The antibody covers a patch where several helices and their connecting loops meet, with an acidic loop on one side, a tight turn on the other and the C-terminal tail along the edge. The target is a helix-turn-helix domain protein from Bacillota, possibly one domain of a longer chain. All structures and binding effects here are inferred by computation, not measured.

Target sequence: MVHQNVERIRRAKGITKTHLAKILGLSLQGYRHITCGQVRLDVERLQIIANVLDVEPGIFFDDKLTDSVIKSMNQSKTA

Starting antibody Fv: VH: QVQLVQSGAEVKKPGASVKVSCKASGYIFTSSSMHWVRQAPGQGLEWIGKIRPYNGDTHFNQKFEDRATLTVDRSTSTVYMELSSLRSEDTAVYYCAKGTFVRLDYWGQGTTVTVSS VL: DIQMTQSPSSLSASVGDRVTITCRTSGNIDGELAWYQQKPGKAPKLLIYNADNLADAVPSRFSGSGSGTDYTLTISSLQPEDFATYYCQHYDITSYTFGGGTKVEIK

Modelled complex:
């Protein structure tokens, strides 16, 4: 799901939930409702998230591409 | 295996332009912005700007906004930084760097640009 | 733009010493700060992000702390390979600012 892939990439990139909530004009709990799937993630918020995470938005729609992004962030851990 | 490989050293005269390349490999090119940071001899680090490869959006340090241009070629996974109207104080090592918004994990080897009459 | 004041500009220390470097910001940055290490002739290396998160493969003797406008990098027991210049860096969506650097030299 897109909201799950947003959280996977946010976590891998080290960007806090608090930071994304702030940029979206949401409380931390408001952000959590979106990422757990209770509130729909609209396209305008997705674009803001994509810009903050510096990720082409289409990547969030593809589990394999999301996996590849996370894998590249983890390469430094295997050294 | 993320790698950022920069073009070679440049010697330029005042008033000229320089274009430095940064070829990226080992990751999805559109999944990260590319930053440019310079360091004059004996000086600290200075952020120049960034570009998002997927859409070409740029942001610059105000100091460089009038003289710096960042472009991308997605087919070769390469970012270019061009600095125009060069002065002697532009003599520096120029780095490209990628990572997350909050941390720059991977840096190129640096490109020395020397501006002298 | 947020201005960064890093102190001291240089220091001398012995292997085994506890070293503390500070970074003061012109406004509250809510922990949006990283620390980098740079050795002569090399690109900077990330040590700390989000003020206190240790980057991958960075030794545990490095730590970051602070909040608001005051941030600290600490090396608990200085090693020979730690003699380098250290930079704090504030980040925002559209702007990145480095501190002036702290050179750590062998005593």
């Amino acid at each position: 799901m897109v909201h799950q892939n947003v959280e996977r990439i946010r976590r891998a990139k080290g960007i806090t939930k608090t930071h994304l909530a702030k940029i979206l004009g949401l409380s931390l709990q408001g952000y959590r409702h979106i990422t757990c799937g209770q509130v729909r993630l609209d396209v305008e918020r997705l674009q803001i998230i994509a810009n903050v995470l510096d990720v082409e938005p289409g990547i969030f729609f593809d589990d394999k591409l999301t996996d590849s992004v996370i894998k590249s962030m983890n390469q430094s851990k295997t050294a | 295996q993320v790698q950022l490989v920069q073009s070679g050293a440049e010697v330029k005269k005042p008033g000229a332009s320089v274009k430095v390349s940064c070829k990226a490999s080992g990751y999805i090119f559109t999944s990260s912005s590319m930053h440019w940071v310079r360091q004059a001899p004996g000086q600290g680090l200075e952020w120049i700007g960034k570009i998002r490869p997927y859409n070409g959006d740029t942001h610059f340090n105000q100091k460089f906004e009038d003289r710096a241009t960042l472009t991308v070629d997605r087919s070769t996974s390469t970012v270019y930084m061009e600095l125009s109207s060069l002065r002697s104080e532009d003599t520096a090592v120029y780095y490209c760097a990628k990572g997350t918004f909050v941390r720059l994990d991977y840096w190129g080897q640096g490109t020395t640009v020397t501006v002298s009459s | 733009d947020i201005q960064m004041t890093q102190s001291p500009s240089s220091l001398s220390a012995s292997v085994g010493d506890r070293v503390t470097i500070t970074c003061r910001t012109s406004g509250n940055i809510d922990g949006e700060l990283a620390w980098y290490q740079q050795k002569p002739g090399k690109a900077p290396k990330l040590l700390i992000y989000n003020a206190d998160n240790l980057a991958d493969a960075v030794p545990s003797r490095f730590s970051g702390s602070g909040s608001g406008t005051d941030y600290t990098l600490t090396i608990s027991s200085l090693q020979p390979e730690d003699f380098a210049t250290y930079y704090c860096q504030h980040y925002d969506i559209t702007s990145y600012t480095f501190g002036g650097g702290t050179k750590v030299e062998i005593k």

Numbering runs sequentially along each chain and follows no antibody scheme. Antibody residues are marked heavy or light, and all others are the target's.

The first mutant pairs heavy Tyr27→Leu with heavy Arg52→Ser. The tyrosine only grazes target Ser72, while the arginine forms a salt bridge with Asp54, rests on Asn51 and hydrogen-bonds to its backbone. Predicted affinity is far lower than at the start, and the antibody cannot be placed reliably. The lost salt bridge is a plausible cause, but either edit could be responsible.

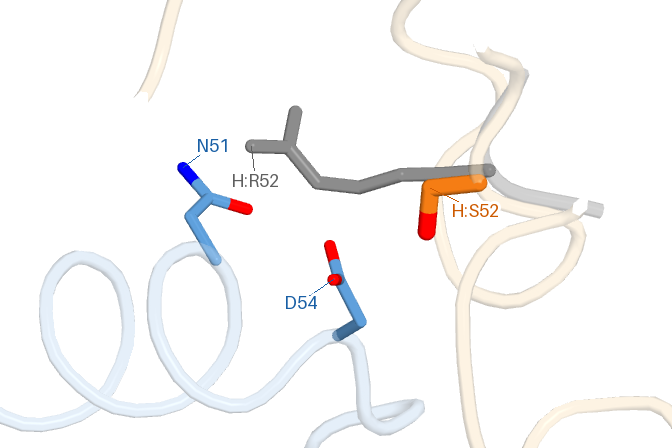
Heavy Arg52→Ser is overlaid on the earlier pose, with the old side chain gray, the new one orange and target Asn51 and Asp54 blue. Only one of the repeated predictions is pictured each time, with dashes for its possible hydrogen bonds; some don't hold up in repeat predictions, and the text doesn't count them.

Next come heavy Gly26→Pro in CDR-H1 and heavy Arg103→Tyr in CDR-H3. The glycine brushes target Ser72 and Gln75, and the arginine brushes Lys13. The pair is predicted to weaken binding greatly, leaving no dependable model of the complex. Such faint contacts explain little, though proline may restrict a backbone that needs glycine's freedom.

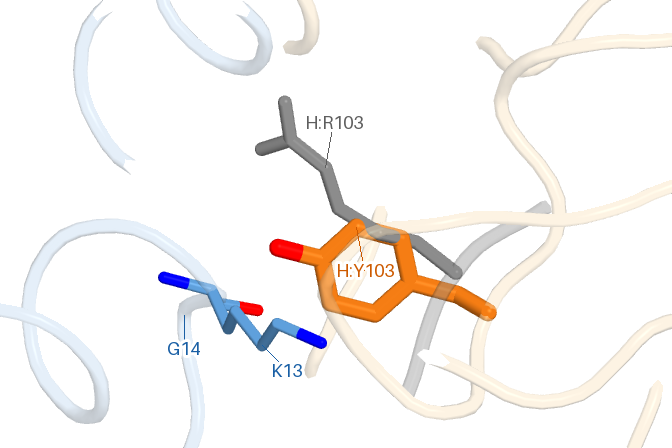
Heavy Arg103→Tyr is overlaid on the earlier pose beside target Lys13 and Gly14.

Heavy Tyr27→Ser, made alone, replaces the ring that grazes target Ser72 with a small polar side chain. Predicted affinity is much lower, and the binding mode becomes uncertain. Since the tyrosine hardly meets the target, its job may be to brace CDR-H1 from within.

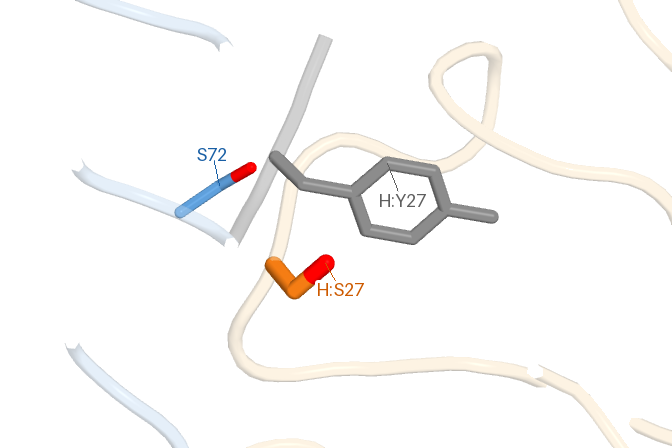
Heavy Tyr27→Ser is shown near target Ser72.

Heavy Ile28→Met comes with heavy Tyr54→Asp in CDR-H2. The isoleucine lies against target Leu65 and Ser68, while the tyrosine covers Val55, Glu56 and Pro57 and hydrogen-bonds to Gln47 and Asn51. These edits are predicted to weaken binding sharply, and no reliable pose emerges. Aspartate would remove the ring and bring negative charge near Glu56, which may account for part of the loss.

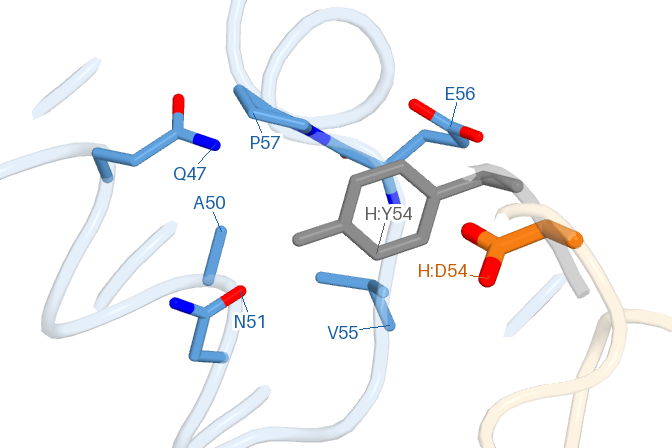
Heavy Tyr54→Asp is shown with target Gln47, Asn51, Val55, Glu56 and Pro57.

Heavy Phe101→Leu changes a CDR-H3 residue that rests on target Ile15 and His19. Predicted affinity is higher, and this becomes the best design so far. Leucine keeps both contacts, heavy Arg103 gains a hydrogen bond to the Ala12 backbone, and light Glu32 settles against His19, although heavy Ile28 leaves Leu65. The smaller side chain probably lets its neighbours approach more closely.

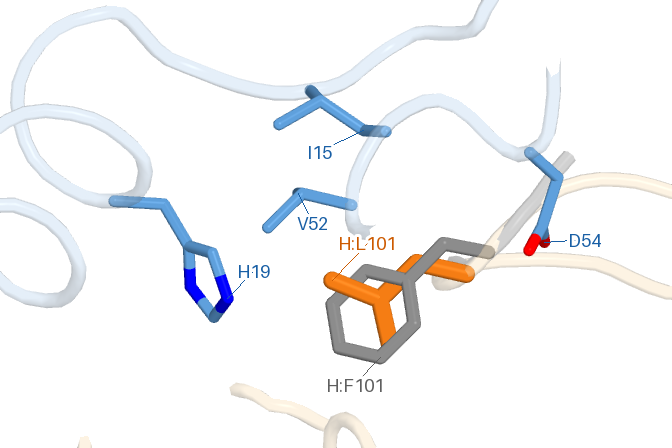
Heavy Phe101→Leu is shown with target Ile15, His19, Val52 and Asp54.

With that leucine carried forward, the next mutant adds heavy Ile28→Asp and heavy Ser31→Leu. The isoleucine touches target Ser68, and the serine sits against Val69 while its backbone bonds to Lys13. The result is a far lower predicted affinity, with no trustworthy pose. A charge beside a partly hydrophobic helix face, or extra bulk against Val69, could each be at fault.

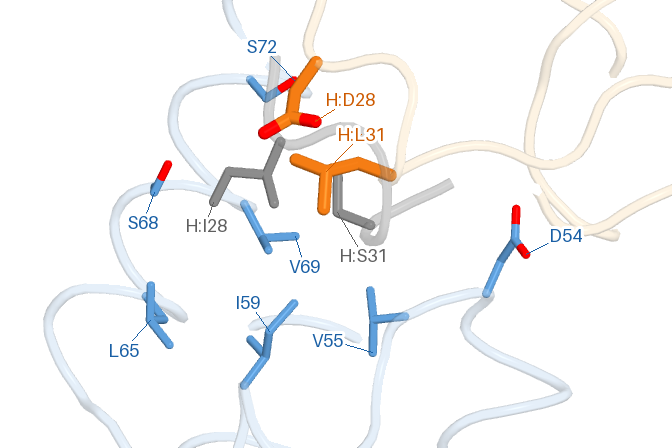
Heavy Ser31→Leu and Ile28→Asp are shown with target Ile59, Leu65, Ser68 and Val69.

Heavy Ser33→Tyr enlarges a residue that contacts target Asp54 and hydrogen-bonds to it. This single edit is predicted to weaken binding severely. The complex no longer models convincingly, suggesting that the space beside Asp54 fits a short hydroxyl side chain but not a ring.

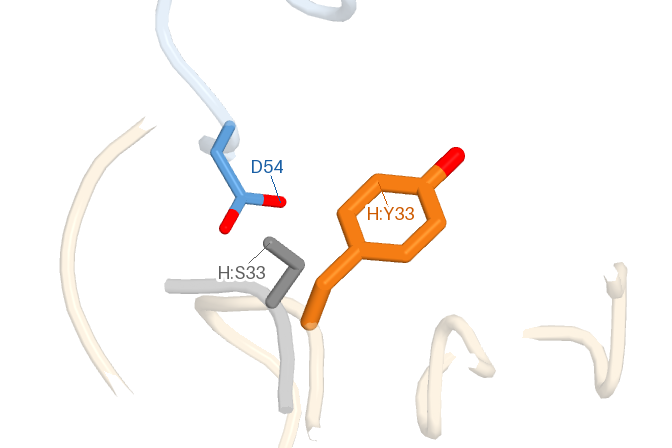
Heavy Ser33→Tyr is shown beside target Asp54.

Heavy Ile28→Asn, heavy Ser33→Lys and heavy Tyr54→Ile arrive together. The old residues touch target Ser68, Asp54 and the Val55 to Pro57 stretch, respectively. Predicted affinity is far below that of the best design so far, and the placement is unreliable. Lysine complements Asp54 in charge but may, like tyrosine, be too large here; the other edits could matter as much.

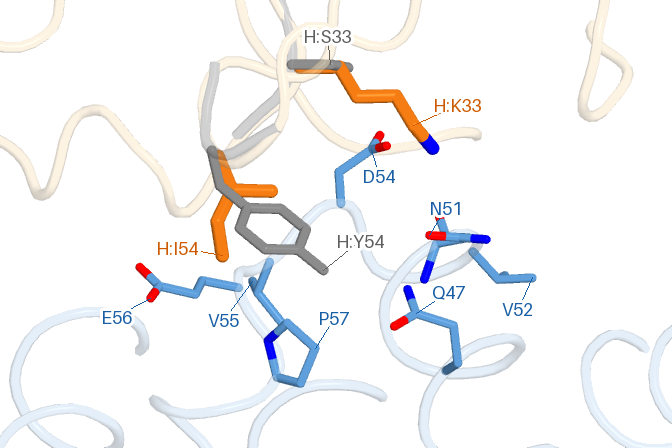
Heavy Tyr54→Ile and Ser33→Lys are overlaid on the earlier pose near target Asn51 and Asp54 to Pro57.

Heavy Gly26→Thr puts a branched side chain where glycine just reaches target Gln75. The edit is predicted to weaken binding. Threonine finds no lasting partner, and although the heavy Ser33 backbone gains a bond to Asp54, packing is lost between heavy Ile28 and Ser68, heavy Ser31 and Val69, and heavy Tyr54 and Pro57. A change in CDR-H1 shape could explain these scattered losses.

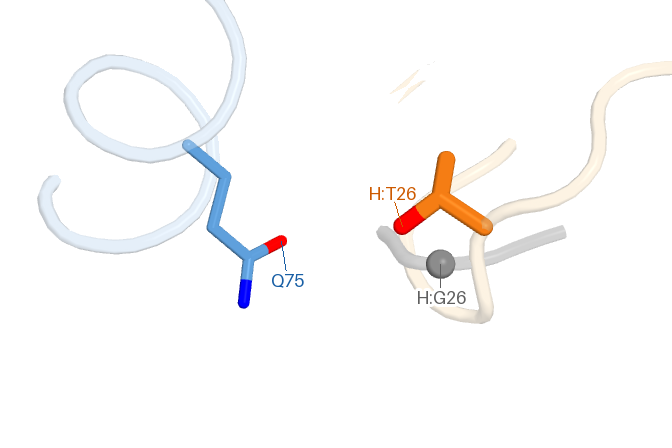
Heavy Gly26→Thr is shown near target Gln75.

Heavy Ser32→Gly and heavy Tyr106→Gly remove two side chains. The serine pairs backbone to backbone with target Asp54, and the tyrosine leans on Ser76 and bonds to its backbone. Predicted affinity comes out much lower. The Asp54 bond survives and heavy Lys98 picks up Ser76, but the tyrosine's contacts vanish, as does the bond from heavy Arg103 to Ala12. The glycines may also loosen their loops.

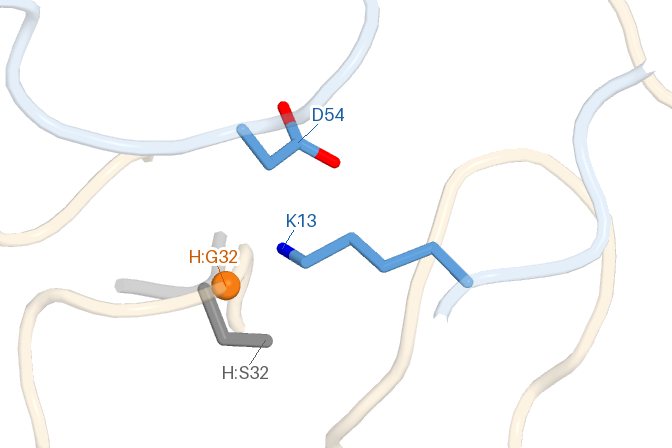
Heavy Ser32→Gly is shown with target Lys13 and Asp54.

Heavy Tyr54→Phe is combined with light Glu32→Lys in CDR-L1. By now the tyrosine covers target Val55 to Pro57 without its original hydrogen bonds, while the glutamate touches and bonds to His19 and forms a salt bridge with Lys22. The pair is predicted to strengthen binding, and both edits are kept. Phenylalanine extends its packing to Asp54, and lysine retains only the packing against His19. Heavy Ile28 regains Leu65, while heavy Tyr106 releases Ser76. The ring's hydroxyl seems dispensable, but neither edit can be credited alone.

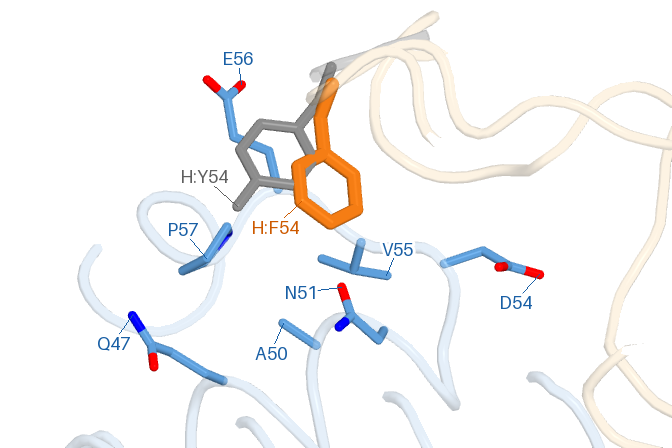
Heavy Tyr54→Phe is shown with target Asn51, Asp54, Val55, Glu56 and Pro57.

The next mutant carries heavy Arg52→Leu, heavy Asp105→Pro and light Tyr49→Phe. The arginine holds target Asn51 and Asp54, whereas the aspartate only skims Met73 and the tyrosine Gly14. A far lower predicted affinity follows, with no settled pose. Both mutants lacking this arginine fare badly, which fits an important salt bridge without proving it.

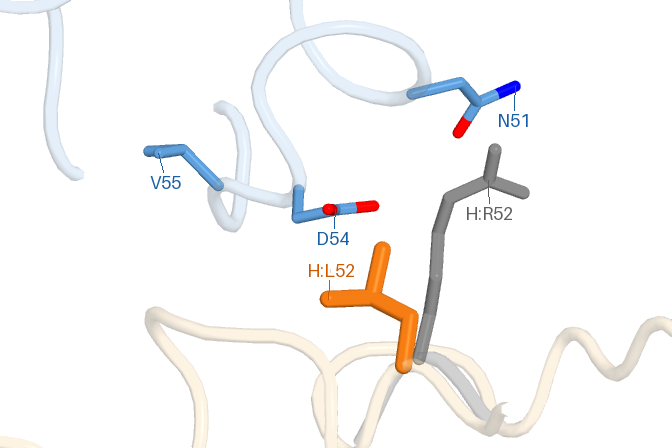
Heavy Arg52→Leu is overlaid on the earlier pose beside target Asn51, Asp54 and Val55.

Heavy Thr100→Gly and heavy Leu101→Gly come with light Asp92→Ser in CDR-L3. The threonine lies on target Lys13 and bonds to its backbone, the leucine touches Ile15 and His19, and the aspartate has no stable target contact. Together they are predicted to strengthen binding greatly, and all three enter the best design so far.

The glycines scarcely reach the target, and the serine finds no steady partner. Elsewhere, heavy Lys50 recovers its starting salt bridge with Asp54, heavy Phe54 reaches Ala50 and heavy Asn55 bonds to Asn51, while heavy Ile28 loses Ser68. A slimmer, more flexible CDR-H3 may let the whole antibody seat better, though removing the light-chain charge could contribute.

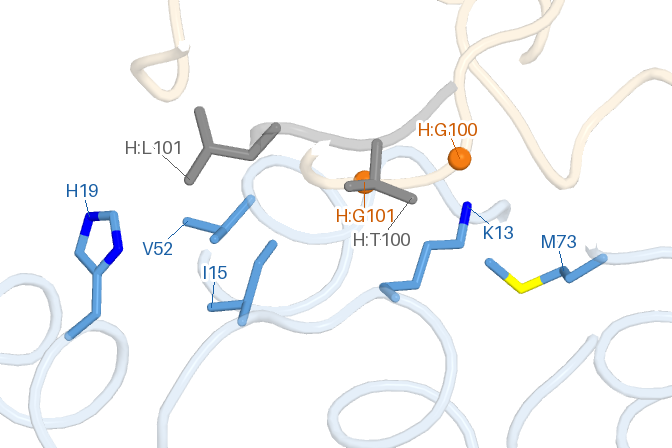
Heavy Thr100→Gly and Leu101→Gly are shown with target Lys13, Ile15, His19 and Met73.

Light Tyr49→Lys is then paired with light Ile93→Leu. The framework tyrosine rests on target Gln75 and bonds to the Ser76 backbone, and the isoleucine touches His19. Predicted affinity is essentially unchanged, so neither edit is kept. Leucine moves onto Ile23 and Val52 and light Asn50 onto Gly14, but lysine only skims the tail, and hydrogen bonds from heavy Arg103 to Lys13 and heavy Asp105 to Asn74 disappear. Gains and losses appear to cancel.

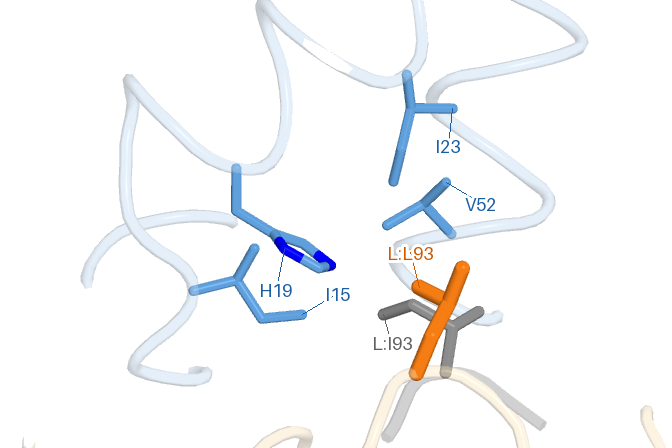
Light Ile93→Leu is shown with target Ile15, His19, Ile23 and Val52.

Light Leu54→Tyr and light Ala55→Thr alter CDR-L2, where the leucine's backbone bonds to target Ser76 and the alanine brushes Asn74 and Gln75. Binding is predicted to stay about the same, and the best design so far stands. Tyrosine maintains a backbone bond to Ser76, and threonine meets Asn74. Nearby, light Asp56 trades a bond to Asn74 for one to Lys77, and light Tyr49 loses its bond to Ser76. The tail seems to accept several comparable arrangements.

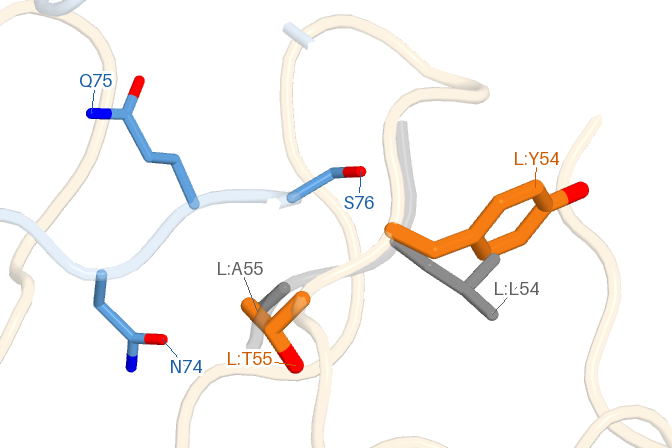
Light Leu54→Tyr and Ala55→Thr are shown along target Asn74, Gln75 and Ser76.

Another mutant combines heavy Ser31→Glu, light Asn50→Ser and light Asp56→Asn. The serine contacts target Lys13 and Val69, the asparagine bonds to the Gly14 backbone, and the aspartate has a backbone bond to Asn74 and a salt bridge with Lys77. Predicted affinity is much lower, and the pose shifts. Glutamate keeps Val69 and bonds to Ser72, but both new light residues make only glancing contact, heavy Ile28 leaves Leu65, and heavy Thr30 loses its packing and backbone pairing with Glu56. The longer side chain may displace CDR-H1 just as the light chain loses its hold.

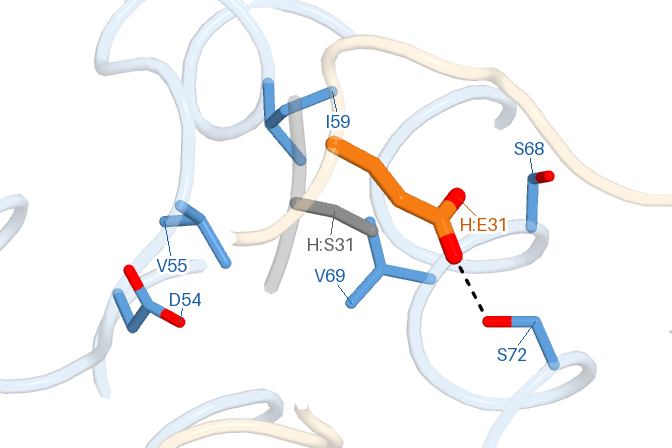
Heavy Ser31→Glu is shown with target Ile59, Ser68, Val69 and Ser72.

Heavy Gly26→Gln, heavy Gly101→Asp and heavy Asp105→Gln are made together. The glycines graze target Ser72 and Lys13, respectively, and the aspartate both packs and hydrogen-bonds with Asn74. The set is predicted to weaken binding drastically, giving no credible pose. Distortion of either loop, or loss of the hold on Asn74, could explain it.

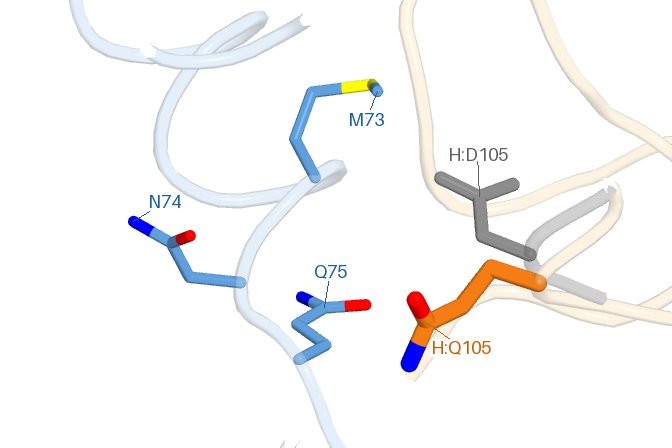
Heavy Asp105→Gln is shown with target Met73, Asn74 and Gln75.

Heavy Gly101→Asp also appears with light Tyr49→Phe. The glycine lies at the edge of target Lys13, and the tyrosine engages Gln75 and the Ser76 backbone. Predicted affinity is far lower, and the antibody's position is uncertain. Aspartate may be poorly suited to a spot where earlier side chains met hydrophobic Ile15, but the missing tyrosine hydroxyl could also matter.

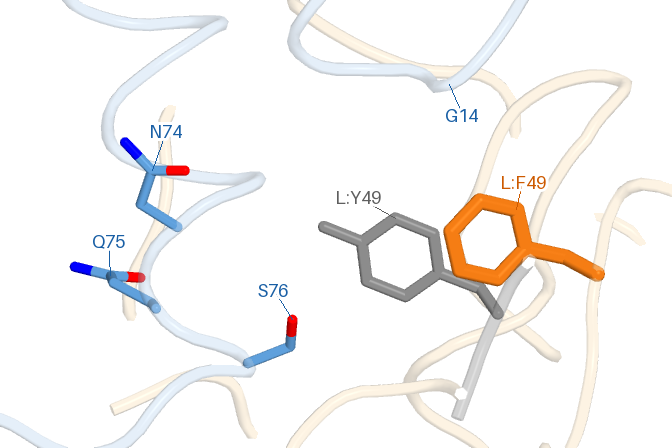
Light Tyr49→Phe is shown with target Gly14, Asn74, Gln75 and Ser76.

The best design overall carries heavy Tyr54→Phe, Thr100→Gly and Phe101→Gly (by way of leucine), with light Glu32→Lys and Asp92→Ser. Its predicted affinity is far higher than the starting antibody's, and its interface is modelled with confidence.

Final design: VH: QVQLVQSGAEVKKPGASVKVSCKASGYIFTSSSMHWVRQAPGQGLEWIGKIRPFNGDTHFNQKFEDRATLTVDRSTSTVYMELSSLRSEDTAVYYCAKGGGVRLDYWGQGTTVTVSS VL: DIQMTQSPSSLSASVGDRVTITCRTSGNIDGKLAWYQQKPGKAPKLLIYNADNLADAVPSRFSGSGSGTDYTLTISSLQPEDFATYYCQHYSITSYTFGGGTKVEIK

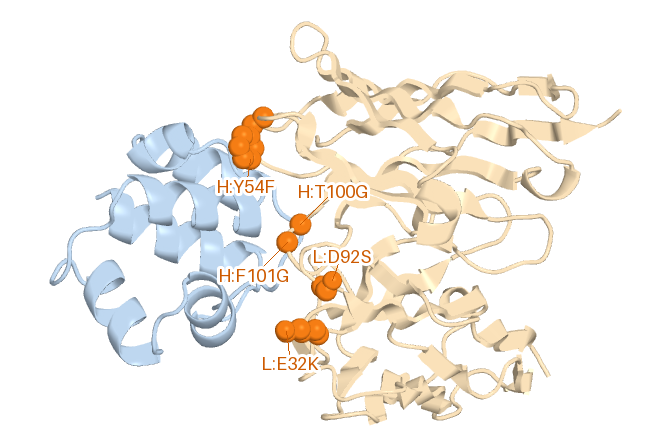
The whole final complex is shown with the target pale blue, the antibody pale orange and side chains that differ from the start as orange spheres.

The predictions favor a binder built around the target's acidic loop. Heavy Lys50 and Arg52 supply positive charge for Asp54, heavy Arg74 does so for Glu56, and heavy Thr30 and Ser32 pair with the loop's backbone. A small hydroxyl side chain suits heavy 33, and an aromatic ring at heavy 54 covers the surface from Ala50 to Pro57. At the turn from Lys13 to Ile15, they favor small, uncharged residues at heavy 100 and 101, with heavy Val102, heavy Arg103 and light Asn50 bonding to the target's backbone. Heavy Asp105, light Tyr49 and light Asp56 hold the tail, where some variation appears tolerable.

The clearest things to avoid are a bulky ring at heavy 33 and the loss of heavy Gly26 or Tyr27, which seem to shape CDR-H1 despite hardly meeting the target. With less certainty, because those edits came in groups, the predictions also argue against enlarging heavy Ser31, removing heavy Arg52, or placing an acid at heavy 54 or 101.